# Mutating a minibinder against a DUF86 domain-containing protein

The target is a DUF86 domain-containing protein from the Microgenomates group.

Target sequence: MLDRGMIDKRITKIQQELRYLEDFQDFTFDDVAKDYKTHHVVERIIEVVVGYAIDINQHLIVEQGKGNLPFDFKESFLLLEGLGIYPKEFAEKISKSVGLRNILVHGYTKLDEKKFYSSIKDCYRDYTQYCRYIIDYLKKTS

Starting binder sequence: MLEEAIKEIKELFDKYGIKYKYVQELYDYIMILFKADSKNGKNLYEKLKEVEDKLPIAVLKGKKGKVILLIEANEEDLKEVIEELKKILKNI

This is the structural model for those sequences.
């Protein structure tokens, strides 16, 4: 059974986190990348956004007829295309964000600062669109 | 606690005419977005930047006069930063 309340809560949280991430786009690459506290906050925002999206993905895969959960979080984004949630091109694009945003695997080690800063913009763009696709899908299945 | 510290910071900013979008807990920090386009906002930013290395804070200035201030969200660090904010704002 599709838990719409669970999905709605996670979408709301993602959207709030994206509003914080939007504010960081007005700041210079050097400022965001140089400061440990700023870098840490942005990492946590991205981790929460991606994590909640994976929770939504896994729920939809189980409840909408895929059956088995993938071990690979990247695949969870790809499988939503098979459910008709978004086109293949978007599925491929957003699935790559898991690899770029898996900051927890590296712990507190400093990453390539340019890739980190570009992830702010990509995360904002892609997850804003992700939320739109999920919301539209829920409306169609009402 | 954190709610009391947030309230106190908001009251200080209101008292001294510092325009802000939010003052809130975000993960391990209190995150503040304020504007440095007024006289007092600009002076606050400049003073915070002067002492940034001595306090448990980060201060970033962005486009359109936006300033992000991050403060470590623990009792000891918050007390220290709030006392410094009071000193700065009284002399702004």
């Amino acid at each position: 059974m599709l838990d719409r309340g669970m999905i709605d809560k996670r979408i709301t949280k993602i959207q709030q986190e994206l509003r914080y991430l939007e504010d960081f786009q007005d700041f210079t690459f050097d400022d965001v990348a140089k400061d440990y506290k700023t870098h840490h906050v942005v990492e946590r925002i991205i981790e929460v956004v991606v994590g909640y999206a994976i929770d939504i993905n896994q729920h939809l895969i189980v409840e909408q007829g895929k059956g088995n959960l993938p071990f690979d979080f990247k695949e969870s984004f790809l499988l939503l295309e098979g459910l008709g949630i978004y086109p293949k091109e978007f599925a491929e694009k957003i699935s790559k964000s898991v690899g770029l945003r898996n900051i927890l695997v590296h712990g507190y080690t400093k990453l390539d600062e340019k890739k980190f800063y570009s992830s702010i913009k990509d995360c904002y763009r892609d997850y804003t669109q992700y939320c739109r696709y999920i919301i539209d899908y829920l409306k169609k299945t009402s | 606690m954190l709610e009391e510290a947030i309230k106190e910071i908001k009251e200080l900013f209101d008292k001294y005419g510092i325009k802000y979008k939010y003052v809130q807990e975000l993960y391990d920090y209190i995150m503040i977005l304020f504007k440095a386009d007024s006289k007092n906002g600009k002076n606050l930013y400049e003073k915070l930047k002067e002492v940034e290395d001595k306090l448990p804070i980060a201060v970033l200035k962005g486009k359109k006069g936006k300033v992000i201030l991050l403060i470590e969200a623990n009792e000891e660090d918050l007390k220290e930063v709030i006392e410094e904010l009071k000193k700065i704002l009284k002399n702004i």

Every structure and every effect on binding described here comes from computation, with nothing measured in the laboratory.

## L26V

Binder Leu26, on the first strand, rests against target Tyr20 and Val41. What happens when it becomes valine?

Predicted binding is stronger, and L26V becomes the baseline, the design that subsequent mutations build on. Val26 keeps both contacts and adds target Ile45, while binder Tyr27 and Met31 settle against target Glu17 and Tyr20, respectively. A shorter hydrophobic side chain may let the surfaces sit closer.

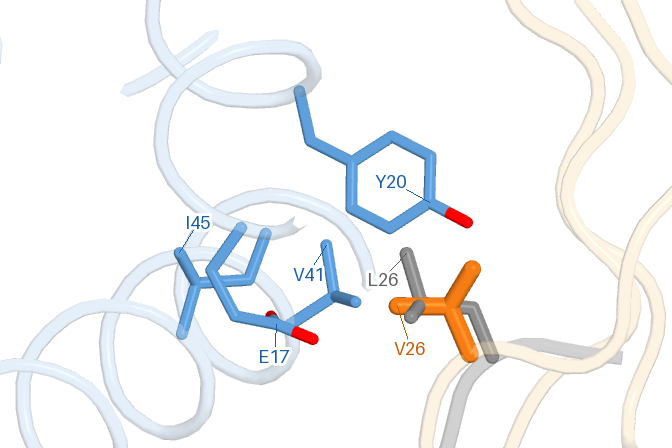
L26V beside target Glu17, Tyr20, Val41 and Ile45, with the old side chain gray, the new one orange and target residues blue. The close-ups each come from a single predicted structure, whose polar contacts are dashed; a bond that most other predictions lack is treated as absent in the text.

## V26T and I57L

Binder Val26 meets target Tyr20, Val41 and Ile45, while Ile57 on the binder's third strand grazes target Lys37. How do threonine and leucine fare in their places?

The variant ranks far lower and is dropped. Thr26 only brushes target Tyr20 and Val41, and Leu57 stays marginal. A hydroxyl on this hydrophobic patch is the likelier cause, though neither mutation is tested alone.

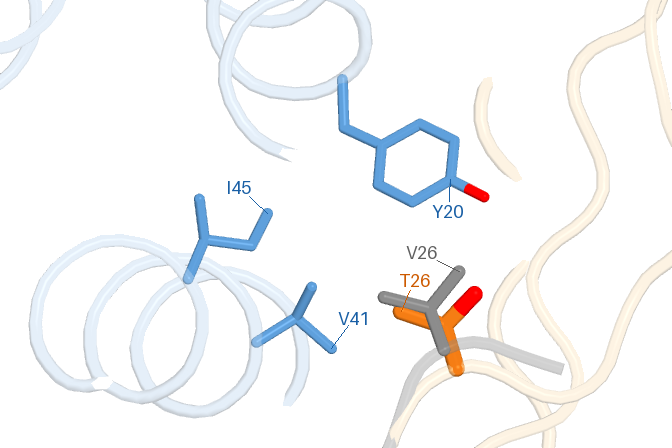
V26T with target Tyr20, Val41 and Ile45.

## Y22M

On the first strand, binder Tyr22 lies against target Tyr20 and hydrogen-bonds to target Asp23. What does methionine do here?

It is predicted to impair binding greatly, so tyrosine stays. Met22 still touches target Tyr20 but loses the hydrogen bond, which suggests that hydrophobic contact alone is not enough.

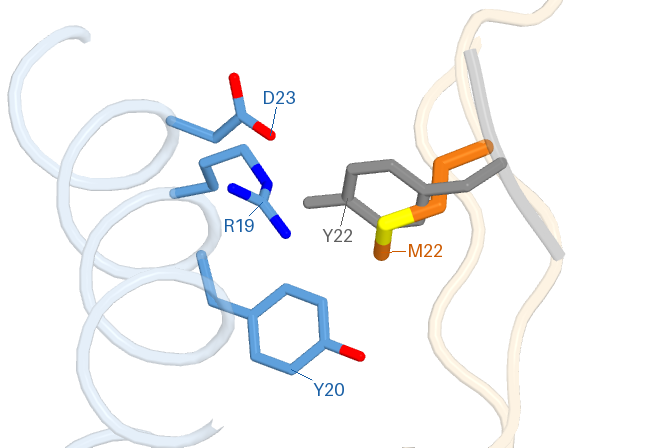
Y22M with target Arg19, Tyr20 and Asp23.

## V26F

Binder Val26 sits among target Tyr20, Val41 and Ile45. How does phenylalanine compare?

It scores far below the baseline. Phe26 reaches the same residues, but binder Tyr27 loses its packing against target Glu17 and Ile45, and binder Lys63 loses its backbone hydrogen bond to target Asp26. The bulky ring probably holds the surfaces apart.

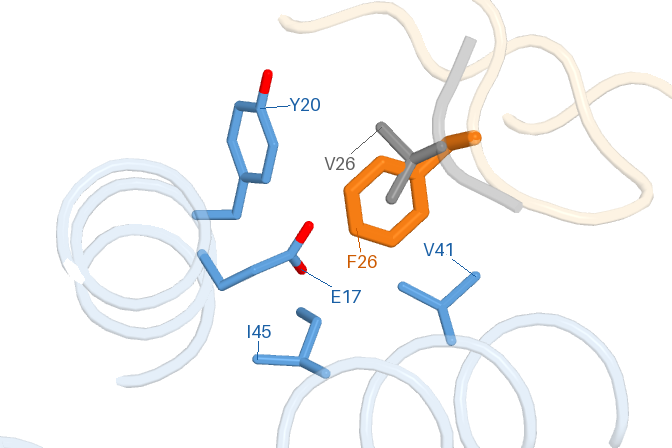
V26F with target Glu17, Tyr20, Val41 and Ile45.

## K21P

Binder Lys21, on the first strand, forms a salt bridge with target Asp23. What follows from a change to proline?

Predicted binding is much weaker. The binder cannot be placed reliably on the target, so its contacts are unknown. Proline removes the positive charge and a backbone hydrogen-bond donor, and it may distort the strand.

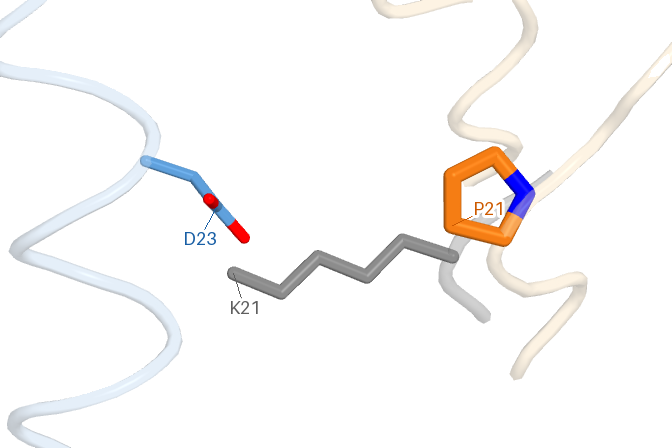
K21P with target Asp23.

## K66R

From the fourth strand, binder Lys66 forms salt bridges with target Asp23 and Asp26 and leans against target Asp26 and Phe27. How does arginine, with the same charge, perform?

The variant ranks lower. Arg66 keeps the salt bridges but loses the packing, and binder Leu70 loses contact with target Val41. Shape appears to matter here as well as charge.

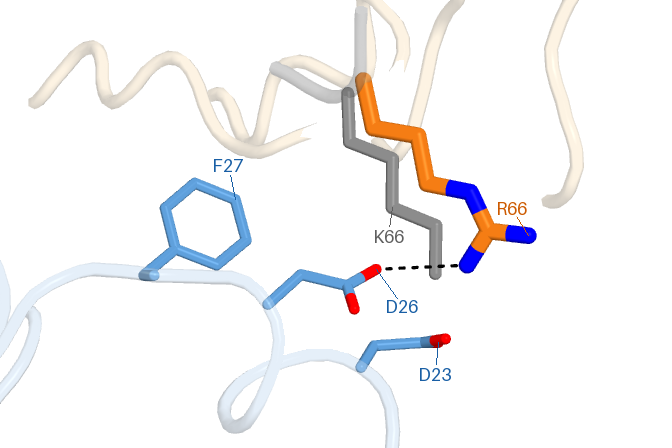
K66R with target Asp23, Asp26 and Phe27.

## Y27M

Tyr27, in a binder loop, hydrogen-bonds to target Glu17 and lies across target Glu17, Arg44, Ile45 and Val48. What if it becomes methionine?

The mutation is predicted to be very harmful. Of those partners, Met27 retains only Arg44, and a new salt bridge from binder Glu72 to target Lys37 does not compensate. Tyrosine's broad ring and hydroxyl seem suited to this partly hydrophobic, partly charged surface.

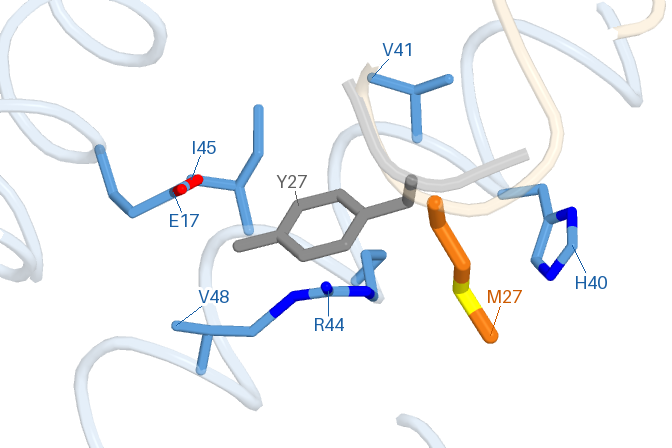
Y27M with target Glu17, Arg44, Ile45 and Val48.

## M31Q

Binder Met31, on the second strand, nestles against the rings of target Tyr20 and Phe24. What is the effect of glutamine, which is similar in length?

This variant scores far below the baseline, and no reliable model of the complex emerges. A plausible reason is that a polar amide is costly to bury beside these rings, where methionine fits readily.

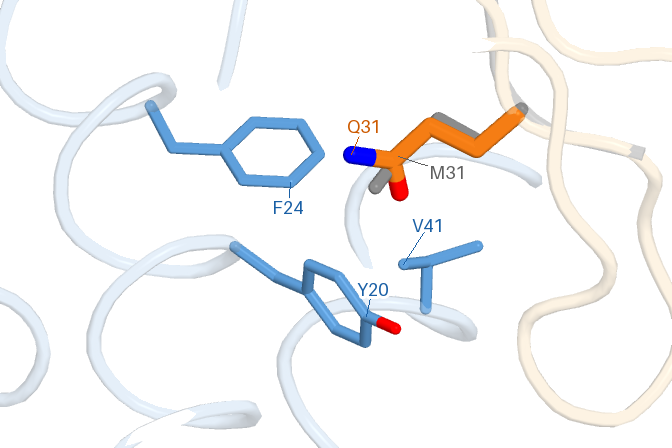
M31Q with target Tyr20, Phe24 and Val41.

## D28E and I68L

Binder loop residue Asp28 touches target His40 and forms a salt bridge with target Arg44. Binder Ile68, on the fourth strand, meets target Phe24 and Phe27. What do glutamate and leucine change?

Together they are predicted to improve binding, and both join L26V in the baseline. Each keeps its partners, while target Phe27 gains contact with binder Leu33 and loses it with binder Lys66. A longer acid or a reshaped hydrophobic side chain may fit better, but the gain cannot be assigned to either.

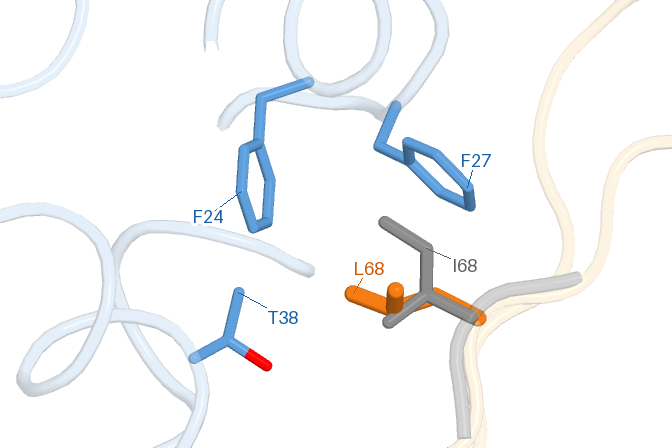
I68L with target Phe24, Phe27 and Thr38.

## K61Y

Binder Lys61, on the third strand, only skims target Phe27 and Asp31. Does tyrosine make a difference?

The variant ranks about level with the baseline and is not kept. Tyr61 is just as peripheral, which probably explains why exchanging a charge for a ring matters so little.

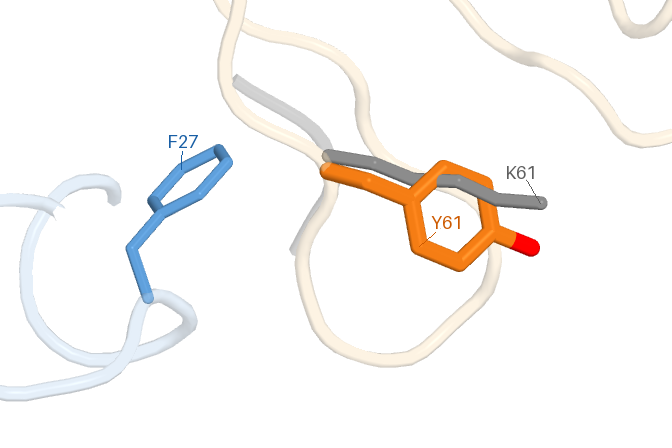
K61Y with target Phe27.

## A58S

Binder Ala58, also on the third strand, sits against target Lys37. What happens when serine adds a hydroxyl?

The variant ranks higher, and A58S is carried forward. Ser58 keeps the contact and gains a hydrogen bond to Asp35 in a target loop. The benefit likely comes from giving that carboxylate a partner while adding little bulk.

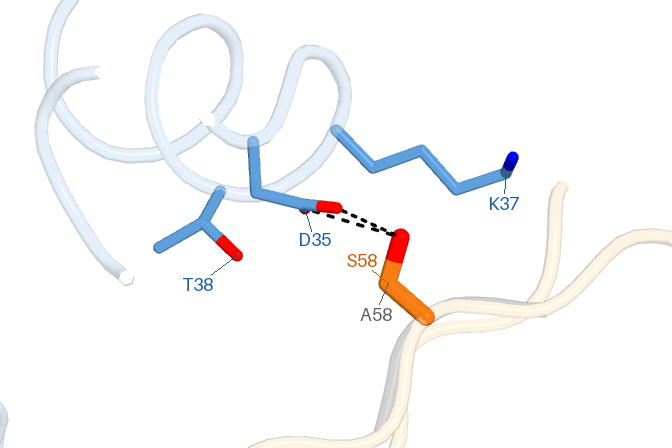
A58S with target Asp35, Lys37 and Thr38.

## V67Y

Binder Val67, on the fourth strand, has only glancing contact with target Phe27. How does the much larger tyrosine fare?

It is predicted to be harmless but no help, so valine stays. Tyr67 hardly reaches the target either, suggesting that this side chain points away from the interface.

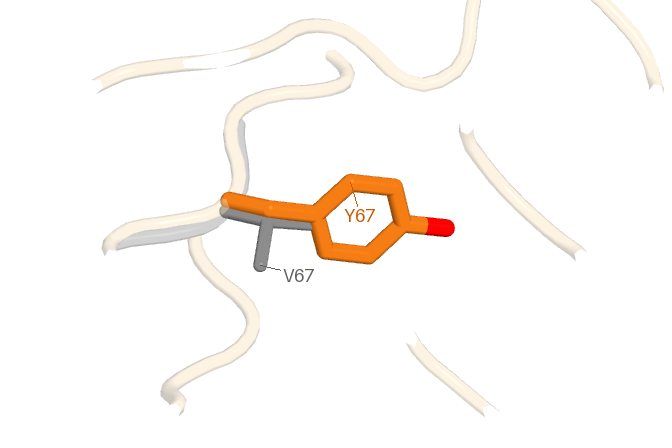
V67Y, with no target residue near enough to be drawn.

## V26F and L70I

In the current baseline, binder Val26 touches target Tyr20 and Val41, and binder Leu70, on the fourth strand, touches target Lys37 and Thr38. What comes of pairing phenylalanine at 26 with isoleucine at 70?

Predicted binding is far weaker. Ile70 keeps the same partners and Phe26 adds target Ile45, but the hydrogen bonds from binder Tyr22 and Tyr27 to target Asp23 and Glu17 disappear. Given the earlier result for V26F alone, crowding by the ring is the likely cause.

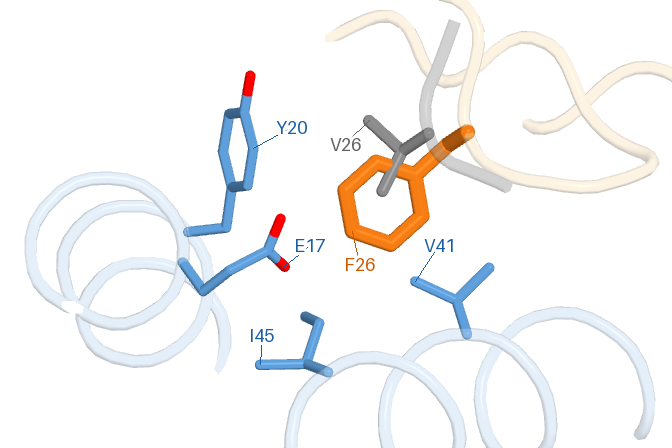
V26F with target Glu17, Tyr20, Val41 and Ile45.

## Y22N

Binder Tyr22 still contacts target Tyr20 and hydrogen-bonds to target Asp23. How does the small, polar asparagine compare?

It scores below the baseline. Asn22 scarcely reaches target Asp23 and leaves target Tyr20, which also loses its hydrogen bond with binder Gln24. Taken with Y22M, this suggests that the site favors both tyrosine's ring and its far-reaching hydroxyl.

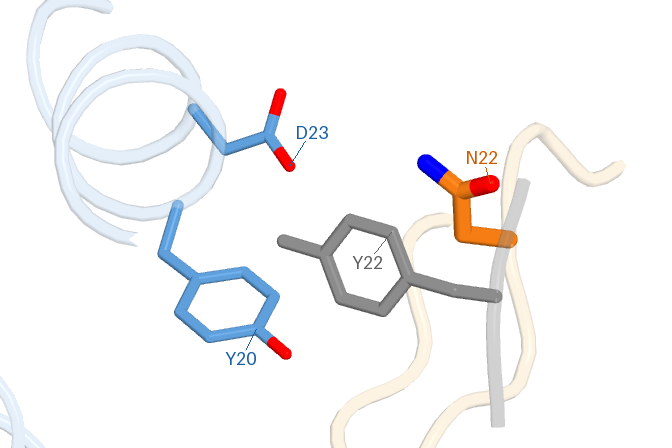
Y22N with target Tyr20 and Asp23.

## E72L

Binder Glu72, on the fourth strand, lies alongside target Lys37. What if uncharged leucine takes its place?

Predicted binding is essentially unchanged, and the baseline stands. Leu72 makes the same contact, so the negative charge seems to contribute little despite the nearby lysine.

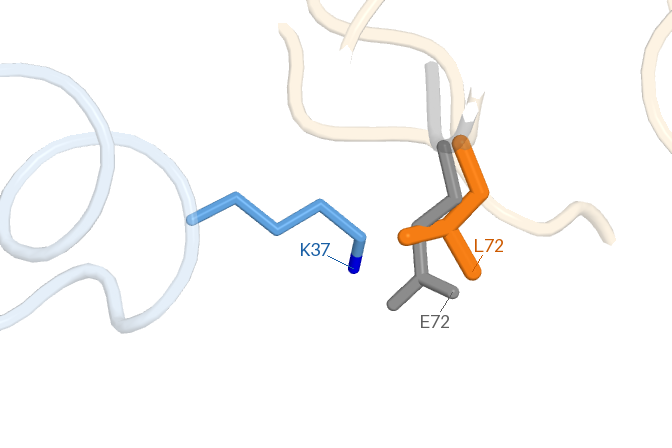
E72L with target Lys37.

## Q24R and K61Y

Binder Gln24, on the first strand, hydrogen-bonds to target Tyr20, while binder Lys61 sits at the fringe by target Phe27 and Asp31. What do arginine and tyrosine do together?

The pair scores about the same as the baseline and is not adopted. Arg24 loses the hydrogen bond and only brushes target Gln16 and Tyr20, while Tyr61 stays peripheral. Since K61Y alone is also neutral, that bond appears dispensable.

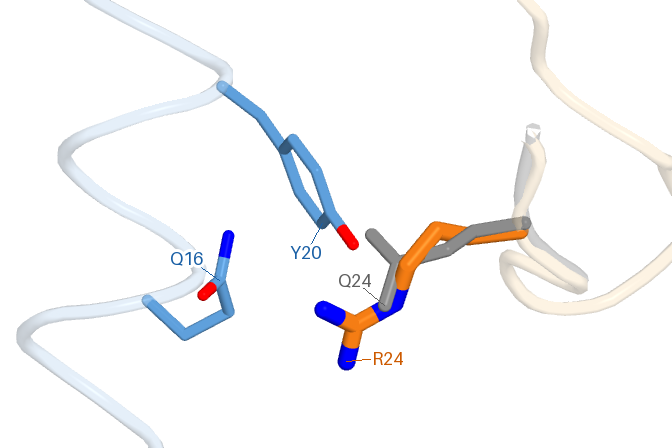
Q24R with target Gln16 and Tyr20.

## E72P

Binder Glu72 rests against target Lys37. How does this strand position respond to proline?

The variant ranks level with the baseline, so glutamate remains. Pro72 keeps the contact. As with leucine, the charge seems unnecessary, and the backbone here apparently accommodates proline.

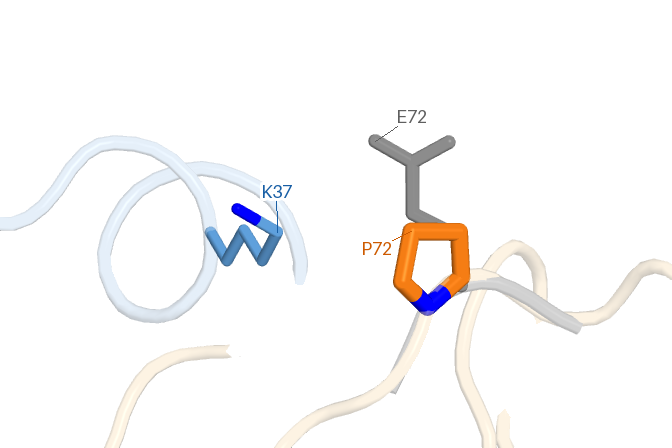
E72P with target Lys37.

## Y29W

Binder Tyr29, on the second strand, covers target Lys37, His40 and Val41 and hydrogen-bonds to that histidine. What does tryptophan's larger ring system do?

It is predicted to impair binding, so tyrosine stays. Trp29 keeps these interactions and adds target Tyr36, while binder Glu72 loses touch with target Lys37. The contacts do not clearly explain the decline.

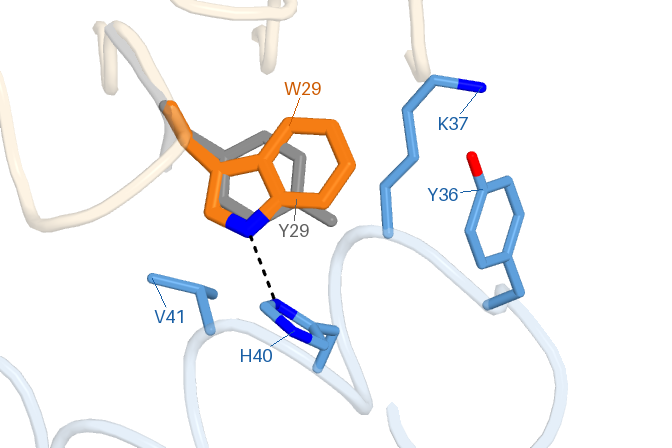
Y29W with target Tyr36, Lys37, His40 and Val41.

## L26V, D28E, A58S and I68L together

The best design carries these four mutations. It ranks far above the starting binder, and its interface is modelled with confidence.

Final binder sequence: MLEEAIKEIKELFDKYGIKYKYVQEVYEYIMILFKADSKNGKNLYEKLKEVEDKLPISVLKGKKGKVLLLIEANEEDLKEVIEELKKILKNI

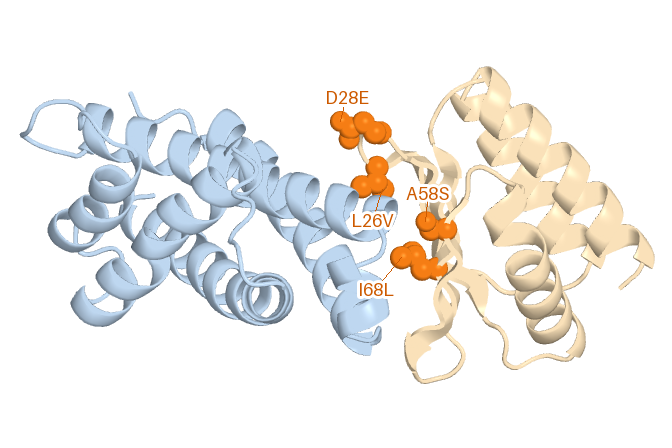
The whole final complex, with the target pale blue, the binder pale orange and the side chains that differ from the start as orange spheres.

## What this target wants from a binder

The predictions favor strands that lay hydrophobic side chains across the target's largely helical patch of Tyr20, Phe24, Phe27 and Val41. Compact valine does best among the residues tried at binder position 26, and methionine is much preferred to glutamine at 31. Binder Leu33, Leu60 and Leu68 cover target Phe27.

Around this patch, the predictions favor tyrosines at binder positions 22, 27 and 29, which combine ring contacts with hydrogen bonds to target Asp23, Glu17 and His40, respectively. They also favor lysines at binder positions 21 and 66, facing the target's acidic Asp23 and Asp26, and a small hydrogen-bond donor at 58 for target Asp35. Binder Glu28 pairs with target Arg44, though its predicted benefit is seen only together with Leu68.

The changes to avoid are a bulky ring, and probably a polar group, at binder position 26, a polar amide at 31, proline at 21, arginine at 66 and the loss of any of those tyrosines. Binder positions 24, 61, 67 and 72 tolerate the mutations tried, with no predicted gain.